Student: Which surface of the target does the binder cover? The target is an imm11 family protein from an unclassified Treponema, and the binder is a 75-residue minibinder.
Target sequence: MKIYILENEPENYRWLEYIGNWFDFFHGLNLIAKPLGTCEHVIRCKPIRDKKERVLGDYPVFSVPAISQRAKDVLEPYFGDYVEIFPLETGKLGKYYFMHIINALDCLDEAKSDIVYFSDHSGILKIKKTVFNSHLNDENSKIFVLKQDIGGNIYVNEQTKQLIEQSELEGFVFIELSELE
Starting binder sequence: MKNNKTRRYASESELEFVKEYFAEKLKEFKKASPEKKKKMKKNIKELKLQGLLISRSKSVTDEVQDFDKKIKAAE

A model of the two together, with the target as the first chain:
């Protein structure tokens, strides 16, 4: 099974950034562990100041992920219960959505992985080499985060990569797993 | 694609927000009594995780790491 790190394409596409009290809002939503069910708060985005001559892609934010209407139409039926998708306020930029990933898997082999912890060992700062255990399978790996490192990488499998590429969605990058710095 | 290493980016405003936010939290921690510092540690753990979640970028991860080191030094 081949797994990729999912990111936005950083060279040819412009990004969105969240604005307002988004930091406190996302923290208050507890995006780390639980499905929201509904989202009545209005979350706003605008384009970054740089790259004004580049267009937005279908995946303009990978941190708290944001996707276009076109990406939502393809990905929401495919990801099913692994994500929740809620509208963003973007003014006249068109329709964009934040995508809350709720598939947090206990699939990290901590003994075989190369991990940098916080100084108090309260959690993982970063993973330099990711090794998965046997809890990972073809279905549960469509899109996921590590339960031990929810603020870290977003992972997808080969099937997800092929769907995005075949659907003509733009602005996604699939990074092969390797030892990270 | 380049060498299986791809730089992840934060926007300039995201990075500046994180720098200022952590600088302010570090100042509060340094001024706190030893008893209050113990109570603040849980919130500090959540702030570090929130920083990583917000950007998932190398530049923000470096700021979270710097904050982690400075908090430890001020204990």
């Amino acid at each position: 099974m081949k797994i990729y790190i999912l990111e936005n394409e950083p060279e040819n596409y412009r990004w969105l950034e969240y604005i307002g009290n988004w930091f406190d809002f996302f923290h208050g939503l507890n995006l780390i562990a639980k499905p929201l069910g509904t989202c009545e708060h209005v979350i706003r985005c605008k384009p970054i100041r740089d790259k004004k001559e580049r267009v937005l892609g279908d995946y303009p934010v990978f941190s708290v992920p944001a996707i276009s209407q076109r990406a939502k139409d393809v990905l929401e039926p495919y990801f099913g219960d692994y994500v929740e998708i809620f509208p963003l306020e973007t003014g006249k930029l068109g329709k964009y959505y934040f995508m809350h990933i709720i598939n947090a898997l206990d699939c990290l082999d901590e003994a075989k992985s190369d991990i940098v912890y916080f100084s108090d060992h309260s959690g993982i700062l970063k993973i330099k080499k990711t090794v998965f255990n046997s809890h990972l399978n073809d279905e549960n790996s469509k899109i996921f985060v590590l339960k031990q490192d929810i603020g870290g990488n977003i992972y997808v499998n080969e099937q997800t990569k092929q769907l995005i590429e075949q659907s003509e969605l733009e602005g996604f990058v699939f990074i092969e797993l390797s030892e990270l710095e | 694609m380049k060498n299986n290493k791809t730089r992840r980016y934060a926007s300039e405003s995201e990075l500046e927000f994180v720098k200022e936010y952590f600088a302010e939290k570090l100042k509060e921690f340094k001024k706190a009594s030893p008893e209050k510092k113990k109570k603040m540690k849980k919130n500090i753990k959540e702030l570090k995780l929130q920083g990583l979640l917000i950007s998932r970028s190398k530049s923000v991860t470096d700021e979270v790491q710097d904050f982690d080191k400075k908090i430890k030094a001020a204990e």

Tutor: It covers a largely greasy surface with charged edges. The binder's N-terminal loop runs past target E7 and W15. Helix 1 and helix 2 lie over W22, F23 and H27, while helix 2 and helix 3 cover F118 and L125, near the acidic D120. Every pose and ranking we discuss is a model's prediction; none of it comes from an experiment. The starting design is our first reference.

Student: Are K to H at position 5, S to N at position 55 and D to L at position 68 tolerated together without loss of affinity?

Tutor: No, affinity is predicted to drop, so the reference stays. There, K5 in the N-terminal loop only grazes target E179, and S55 in helix 2 lightly touches F62 and S63. D68 in helix 3 does more: it hydrogen-bonds to S119, both side chain and backbone, and rests on F118, despite sitting near like-charged D120. The variant's pose is too uncertain to read. Leucine can't make D68's hydrogen bonds, which may contribute, but three mutations came together.

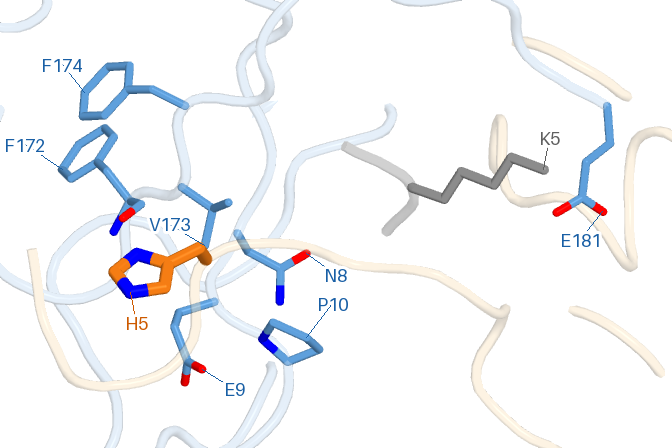
K to H at position 5, old side chain gray and new one orange, laid onto the earlier pose near target residues E9, P10 and V173 in blue. Here and below, any dashes link polar atoms that lie close in one sampled model; the text follows the consensus of the predictions, so the two can differ.

Student: What's the verdict on S to N at position 11, L to V at position 49 and Q to L at position 65?

Tutor: Unfavourable, with weaker predicted binding; the reference is kept. In the loop before helix 1, S11 hydrogen-bonds to target E17, whereas N11 merely brushes L16 and E17. In helix 2, L49 sits against I32, and V49 holds no steady contact, perhaps because valine is shorter. Position 65 in helix 3 lies on L125 either way. The three effects can't be separated.

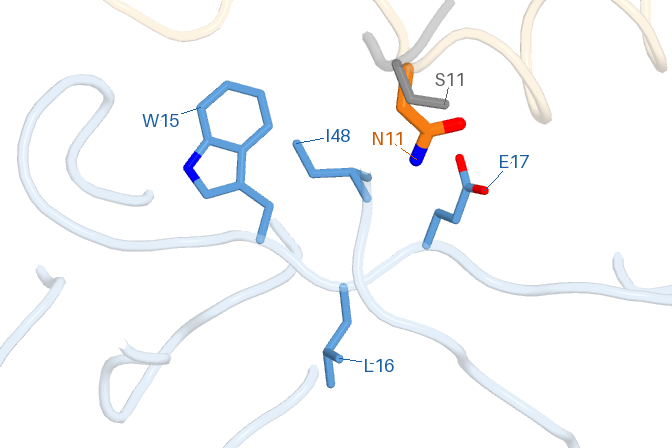
S to N at position 11, with target residues W15, L16, E17 and I48.

Student: Would the binder bind better or worse after S to Y at position 11, on its own?

Tutor: Neither; predicted binding is about the same, and the reference doesn't change. Y11 gives up the hydrogen bond to target E17 and stacks up against W15 instead. The pose shifts, and L52 loses L125. An aromatic contact with W15 may roughly repay what is lost.

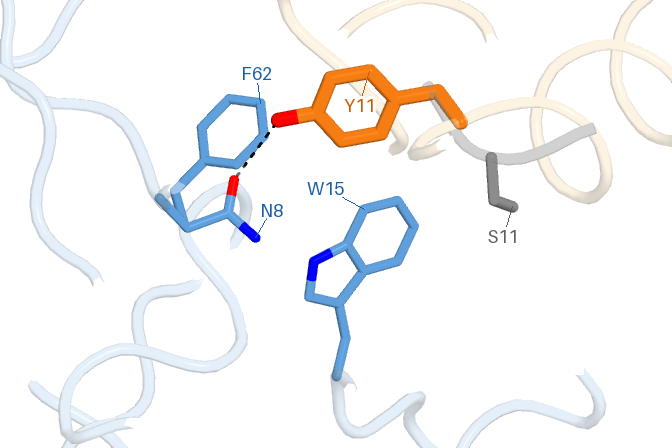
S to Y at position 11, with the old binder laid onto the new pose, near target residues N8, W15 and F62.

Student: Is binding to the target worse or better with D to E at position 68?

Tutor: Worse, by prediction, so D68 stays in the reference. E68 keeps the negative charge and both hydrogen bonds to target S119, but loses the contact with F118. The pose also moves: R56 trades its hydrogen bond to the backbone of G152 for one to the backbone of L125, and gains a salt bridge with D149. The longer side chain may simply fit less well here.

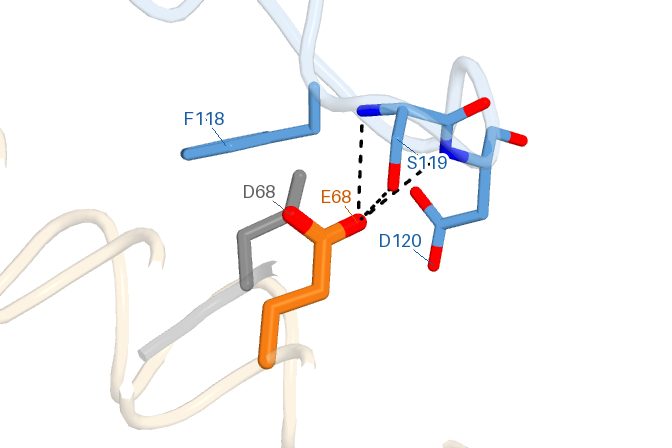
D to E at position 68, with target residues F118, S119 and D120.

Student: What's the likely effect of L to R at position 49, I to F at position 54 and D to S at position 68?

Tutor: Likely a large loss in binding, and the reference stands. L49 rests on target I32, and I54, also in helix 2, covers W22 and F23 while its backbone hydrogen-bonds to S63. D68 holds S119. No reliable pose emerges for the variant. Arginine would bring charge to greasy I32, a plausible problem, but the trial can't single out any of the three.

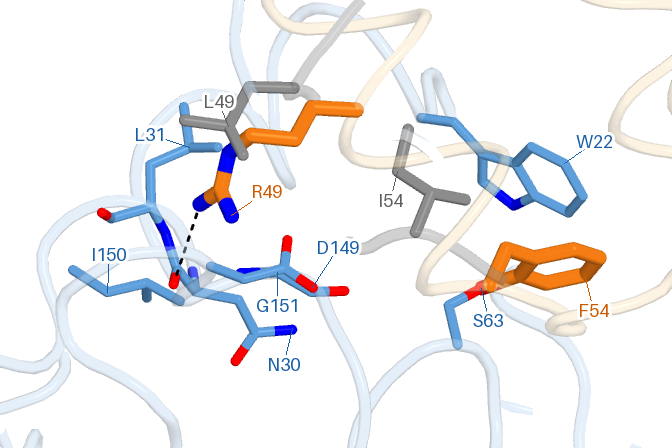
L to R at position 49 and I to F at position 54, with target residues W22, L31, S63 and G151.

Student: Are K to R at position 45, L to F at position 52 and T to D at position 61 tolerated without loss of affinity?

Tutor: Yes, tolerated, with predicted affinity about unchanged; the reference isn't replaced. In helix 2, K45 loses its hydrogen bond to the backbone of target S122, and F52 gives up L52's contacts with F118, L125 and G151. At the start of helix 3, position 61 moves from L125 to K126, where aspartate's opposite charge may help. As the pose shifts, K48 gains a salt bridge with D149, while Q50 loses H27. Gains and losses seem to balance, without showing what each mutation does.

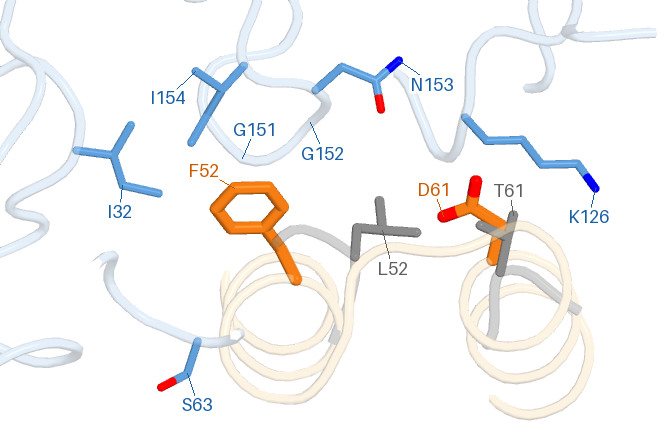
L to F at position 52 and T to D at position 61, with the old binder laid onto the new pose, near target residues I32, S63, K126 and G151.

Student: What's the verdict on Y to W at position 21 with D to L at position 68?

Tutor: Unfavourable, with much weaker predicted binding, so neither is carried forward. Y21 in helix 1 sits against target F23, and tryptophan is aromatic too, though bulkier. L68 can't replace the hydrogen bonds to S119. The variant's pose isn't dependable, and the pair leaves the blame shared.

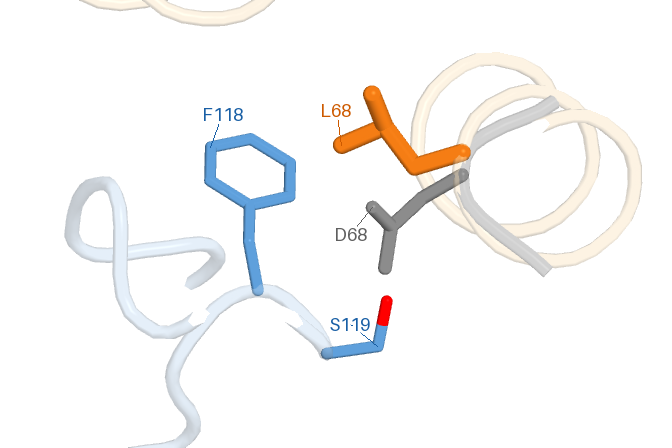
D to L at position 68, laid onto the earlier pose, near target residues F118 and S119.

Student: Would the binder bind better or worse after D to N at position 68 alone?

Tutor: Much worse, according to the prediction, and the reference keeps D68. Asparagine is about the same size and still polar, but uncharged. That suggests the negative charge matters, which is surprising so close to target D120. With no trustworthy pose for N68, the contacts don't explain it.

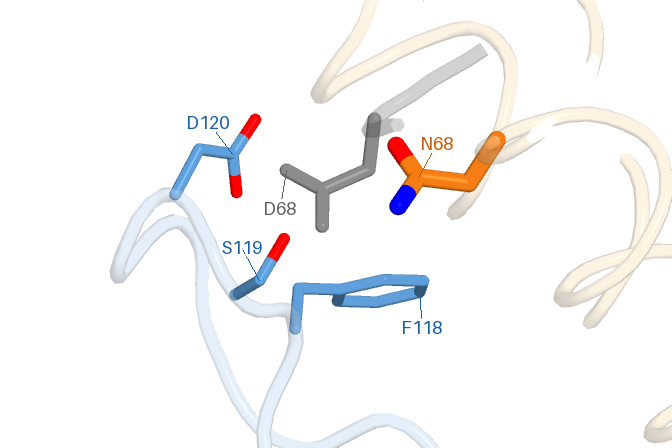
D to N at position 68, with target residues F118, S119 and D120.

Student: Is binding worse or better with N to K at position 3, T to S at position 6 and K to Q at position 72?

Tutor: Better, the model predicts, so all three join the reference. Position 3 has no steady contact before or after. In the same loop, S6 settles on target I175, where T6 only skimmed E7 and I175. In helix 3, Q72 rests on S119 more firmly than K72 did. The pose shifts too: L47 reaches F23 and H27, while L52 loses L125 and L53 loses G151. The contacts don't show which mutation helps.

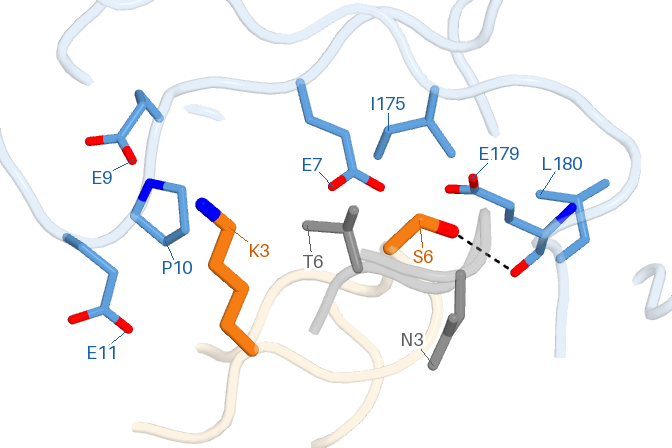
N to K at position 3 and T to S at position 6, with target residues E7, E11, I175 and E179.

Student: What's the likely effect of R to K at position 56, Q to R at position 65 and D to T at position 68?

Tutor: Likely a large loss in binding; the reference is unchanged. In the loop after helix 2, R56 hydrogen-bonds to the backbone of target S63, I150 and G152 and lies against F62, S63 and I154. Lysine can form fewer hydrogen bonds, which may hurt. Q65 sits on L125, and D68 again holds S119. The new pose can't be trusted, and the three changes are tangled together.

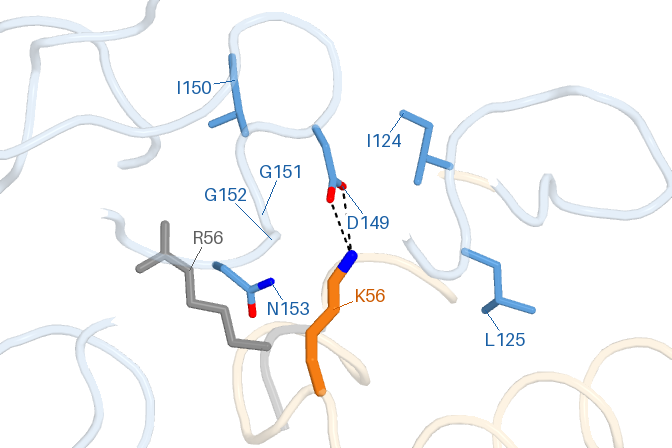
R to K at position 56, with target residues L125, D149, I150, G151 and G152.

Student: Are K to P at position 45 and K to M at position 48 tolerated without loss of affinity?

Tutor: Yes, and predicted affinity even improves, so both enter the reference. P45 keeps K45's contacts with target F118 and S122. K48 only skims several residues, including F118 and D149, whereas M48 settles on F118, a greasy partner that probably suits an uncharged side chain better. Elsewhere, L52 gains F118 and L125, and Q50 gains F23 but loses its hydrogen bond to N30. The gain belongs to the pair.

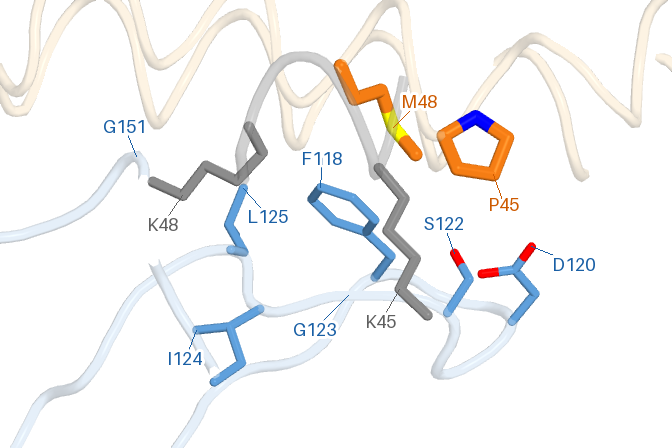
K to P at position 45 and K to M at position 48, with target residues F118, S122, I124 and L125.

Student: What's the verdict on R to M at position 7 and E to M at position 16?

Tutor: Neutral; predicted binding is about the same, and the reference keeps R7 and E16. R7, in the N-terminal loop, makes a salt bridge with target E7; M7 rests on E9 and P10 instead. Position 16 in helix 1 has no steady contact either way. S6 gains a hydrogen bond to E7 as R8's backbone loses one, so the new contacts may offset the missing salt bridge.

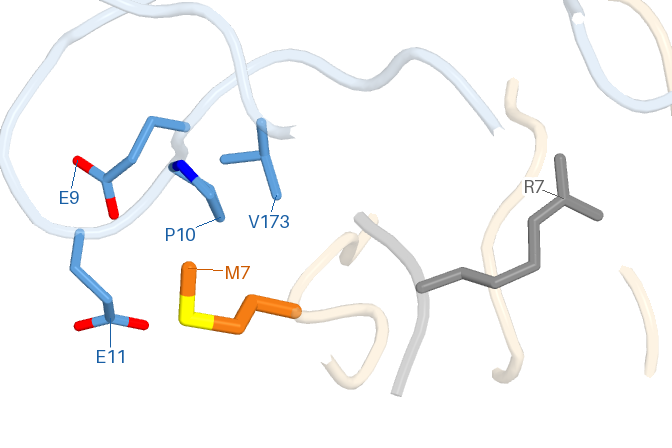
R to M at position 7, with the old binder laid onto the new pose, near target residues E9, P10, E11 and V173.

Student: Would the binder bind better or worse after S to T at position 13, E to T at position 46 and V to M at position 64?

Tutor: Much worse, by prediction, and none is kept. Position 13, at the start of helix 1, makes only light contacts before and after. In helix 2, E46 lies against target H27, while the shorter T46 holds nothing steadily. In helix 3, position 64 moves from L125 to F118. Y9 loses P10, and both P45 and L52 lose F118. Those losses may add up, but they don't clearly account for so large a drop.

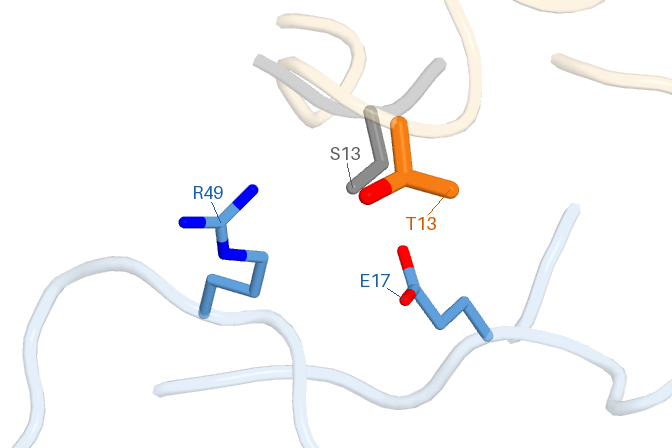
S to T at position 13, with target residues E17 and R49.

Student: Is binding to the target worse or better with Q to F at position 50?

Tutor: Better, the prediction says, and F50 joins the reference. Q50 in helix 2 touches target F23 and hydrogen-bonds to H27. F50 drops that bond but lies against F23, F26, H27 and L31. A greasy aromatic probably suits this pocket better than a polar side chain, and as the only mutation here, it earns the credit. R56 also gains a salt bridge with D149.

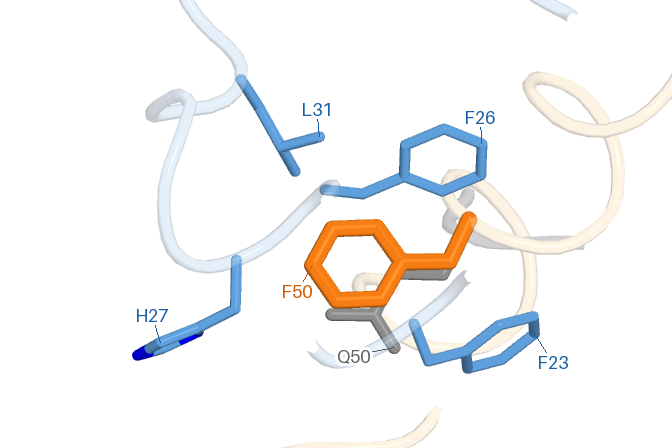
Q to F at position 50, with target residues F23, F26, H27 and L31.

Student: What's the likely effect of L to I at position 53?

Tutor: Likely a loss in binding, so L53 remains. It sits in helix 2 against target F26, L31 and G151; I53 keeps F26 and G151 but loses L31. Isoleucine is just as greasy, so its different shape may be what fits less well. S6 also loses its contact with E11.

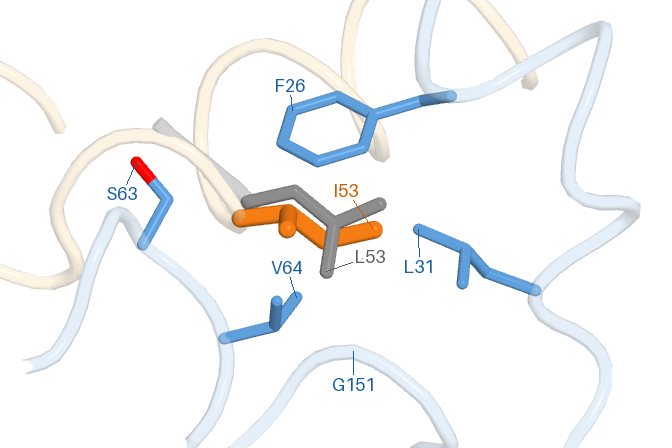
L to I at position 53, with target residues F26, L31, S63 and G151.

Student: Are S to L at position 11 and E to Y at position 12 tolerated without loss of affinity?

Tutor: No, affinity is predicted to fall, and the reference holds. L11 keeps S11's contacts with target W15 and I48 and adds E17. At the start of helix 1, E12 makes a salt bridge with R49, although D50 is close by; uncharged Y12 has no steady contact. Y9 also loses its hydrogen bonds to K51 and the backbone of P10. Losing the attraction to R49 may matter most, but the pair doesn't prove it.

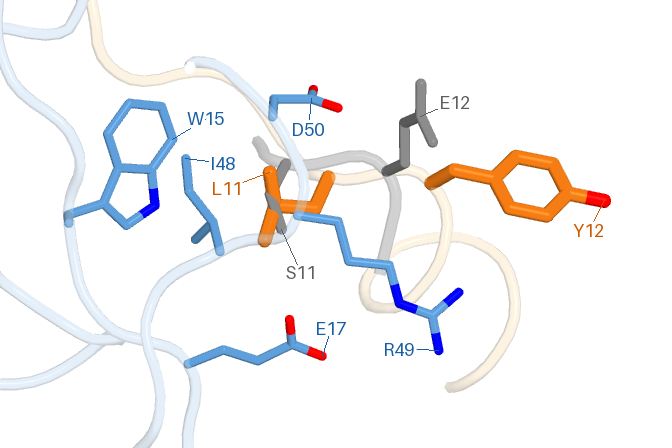
S to L at position 11 and E to Y at position 12, with target residues W15, E17, R49 and D50.

Student: So which design is the overall best?

Tutor: The last reference, which carries K3, S6, P45, M48, F50 and Q72. It is predicted to bind far better than the starting design.
Final binder sequence: MKKNKSRRYASESELEFVKEYFAEKLKEFKKASPEKKKKMKKNIPELMLFGLLISRSKSVTDEVQDFDKKIQAAE

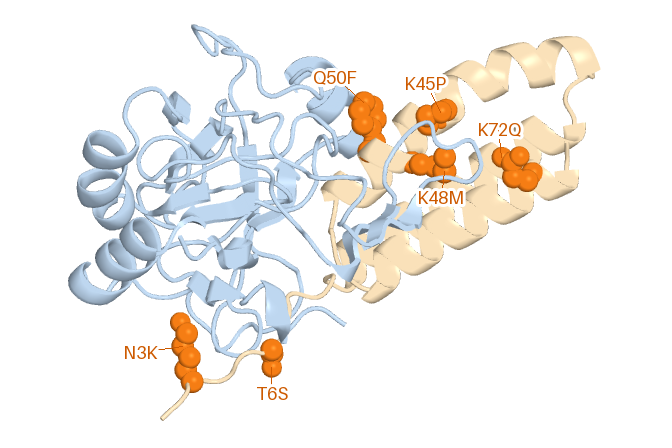
The whole final complex, target in pale blue and binder in pale orange, with the side chains that differ from the start shown as orange spheres.

Student: What does this target want from a binder, then?

Tutor: The predictions favor greasy side chains in helix 2 over the target's greasy centre. Phenylalanine at position 50 is the clearest case, covering F23, F26, H27 and L31, and leucine at 53 is preferred to isoleucine. Methionine at 48 looks good on F118, though it was tested only alongside P45. L49 is best left greasy and full length, with less certainty, since its replacements never came alone.

In helix 3, keep aspartate at 68 facing S119: glutamate and asparagine each do worse alone, and every combination that replaces it also loses. Around the edges, charge seems useful where it meets its opposite: E12 with R49, and R56 with D149. R56 also hydrogen-bonds to the target's backbone there. Position 11 is more forgiving, since tyrosine alone changes little. What to avoid is putting charge against the greasy centre, trimming side chains that reach it, or swapping D68 for a lookalike.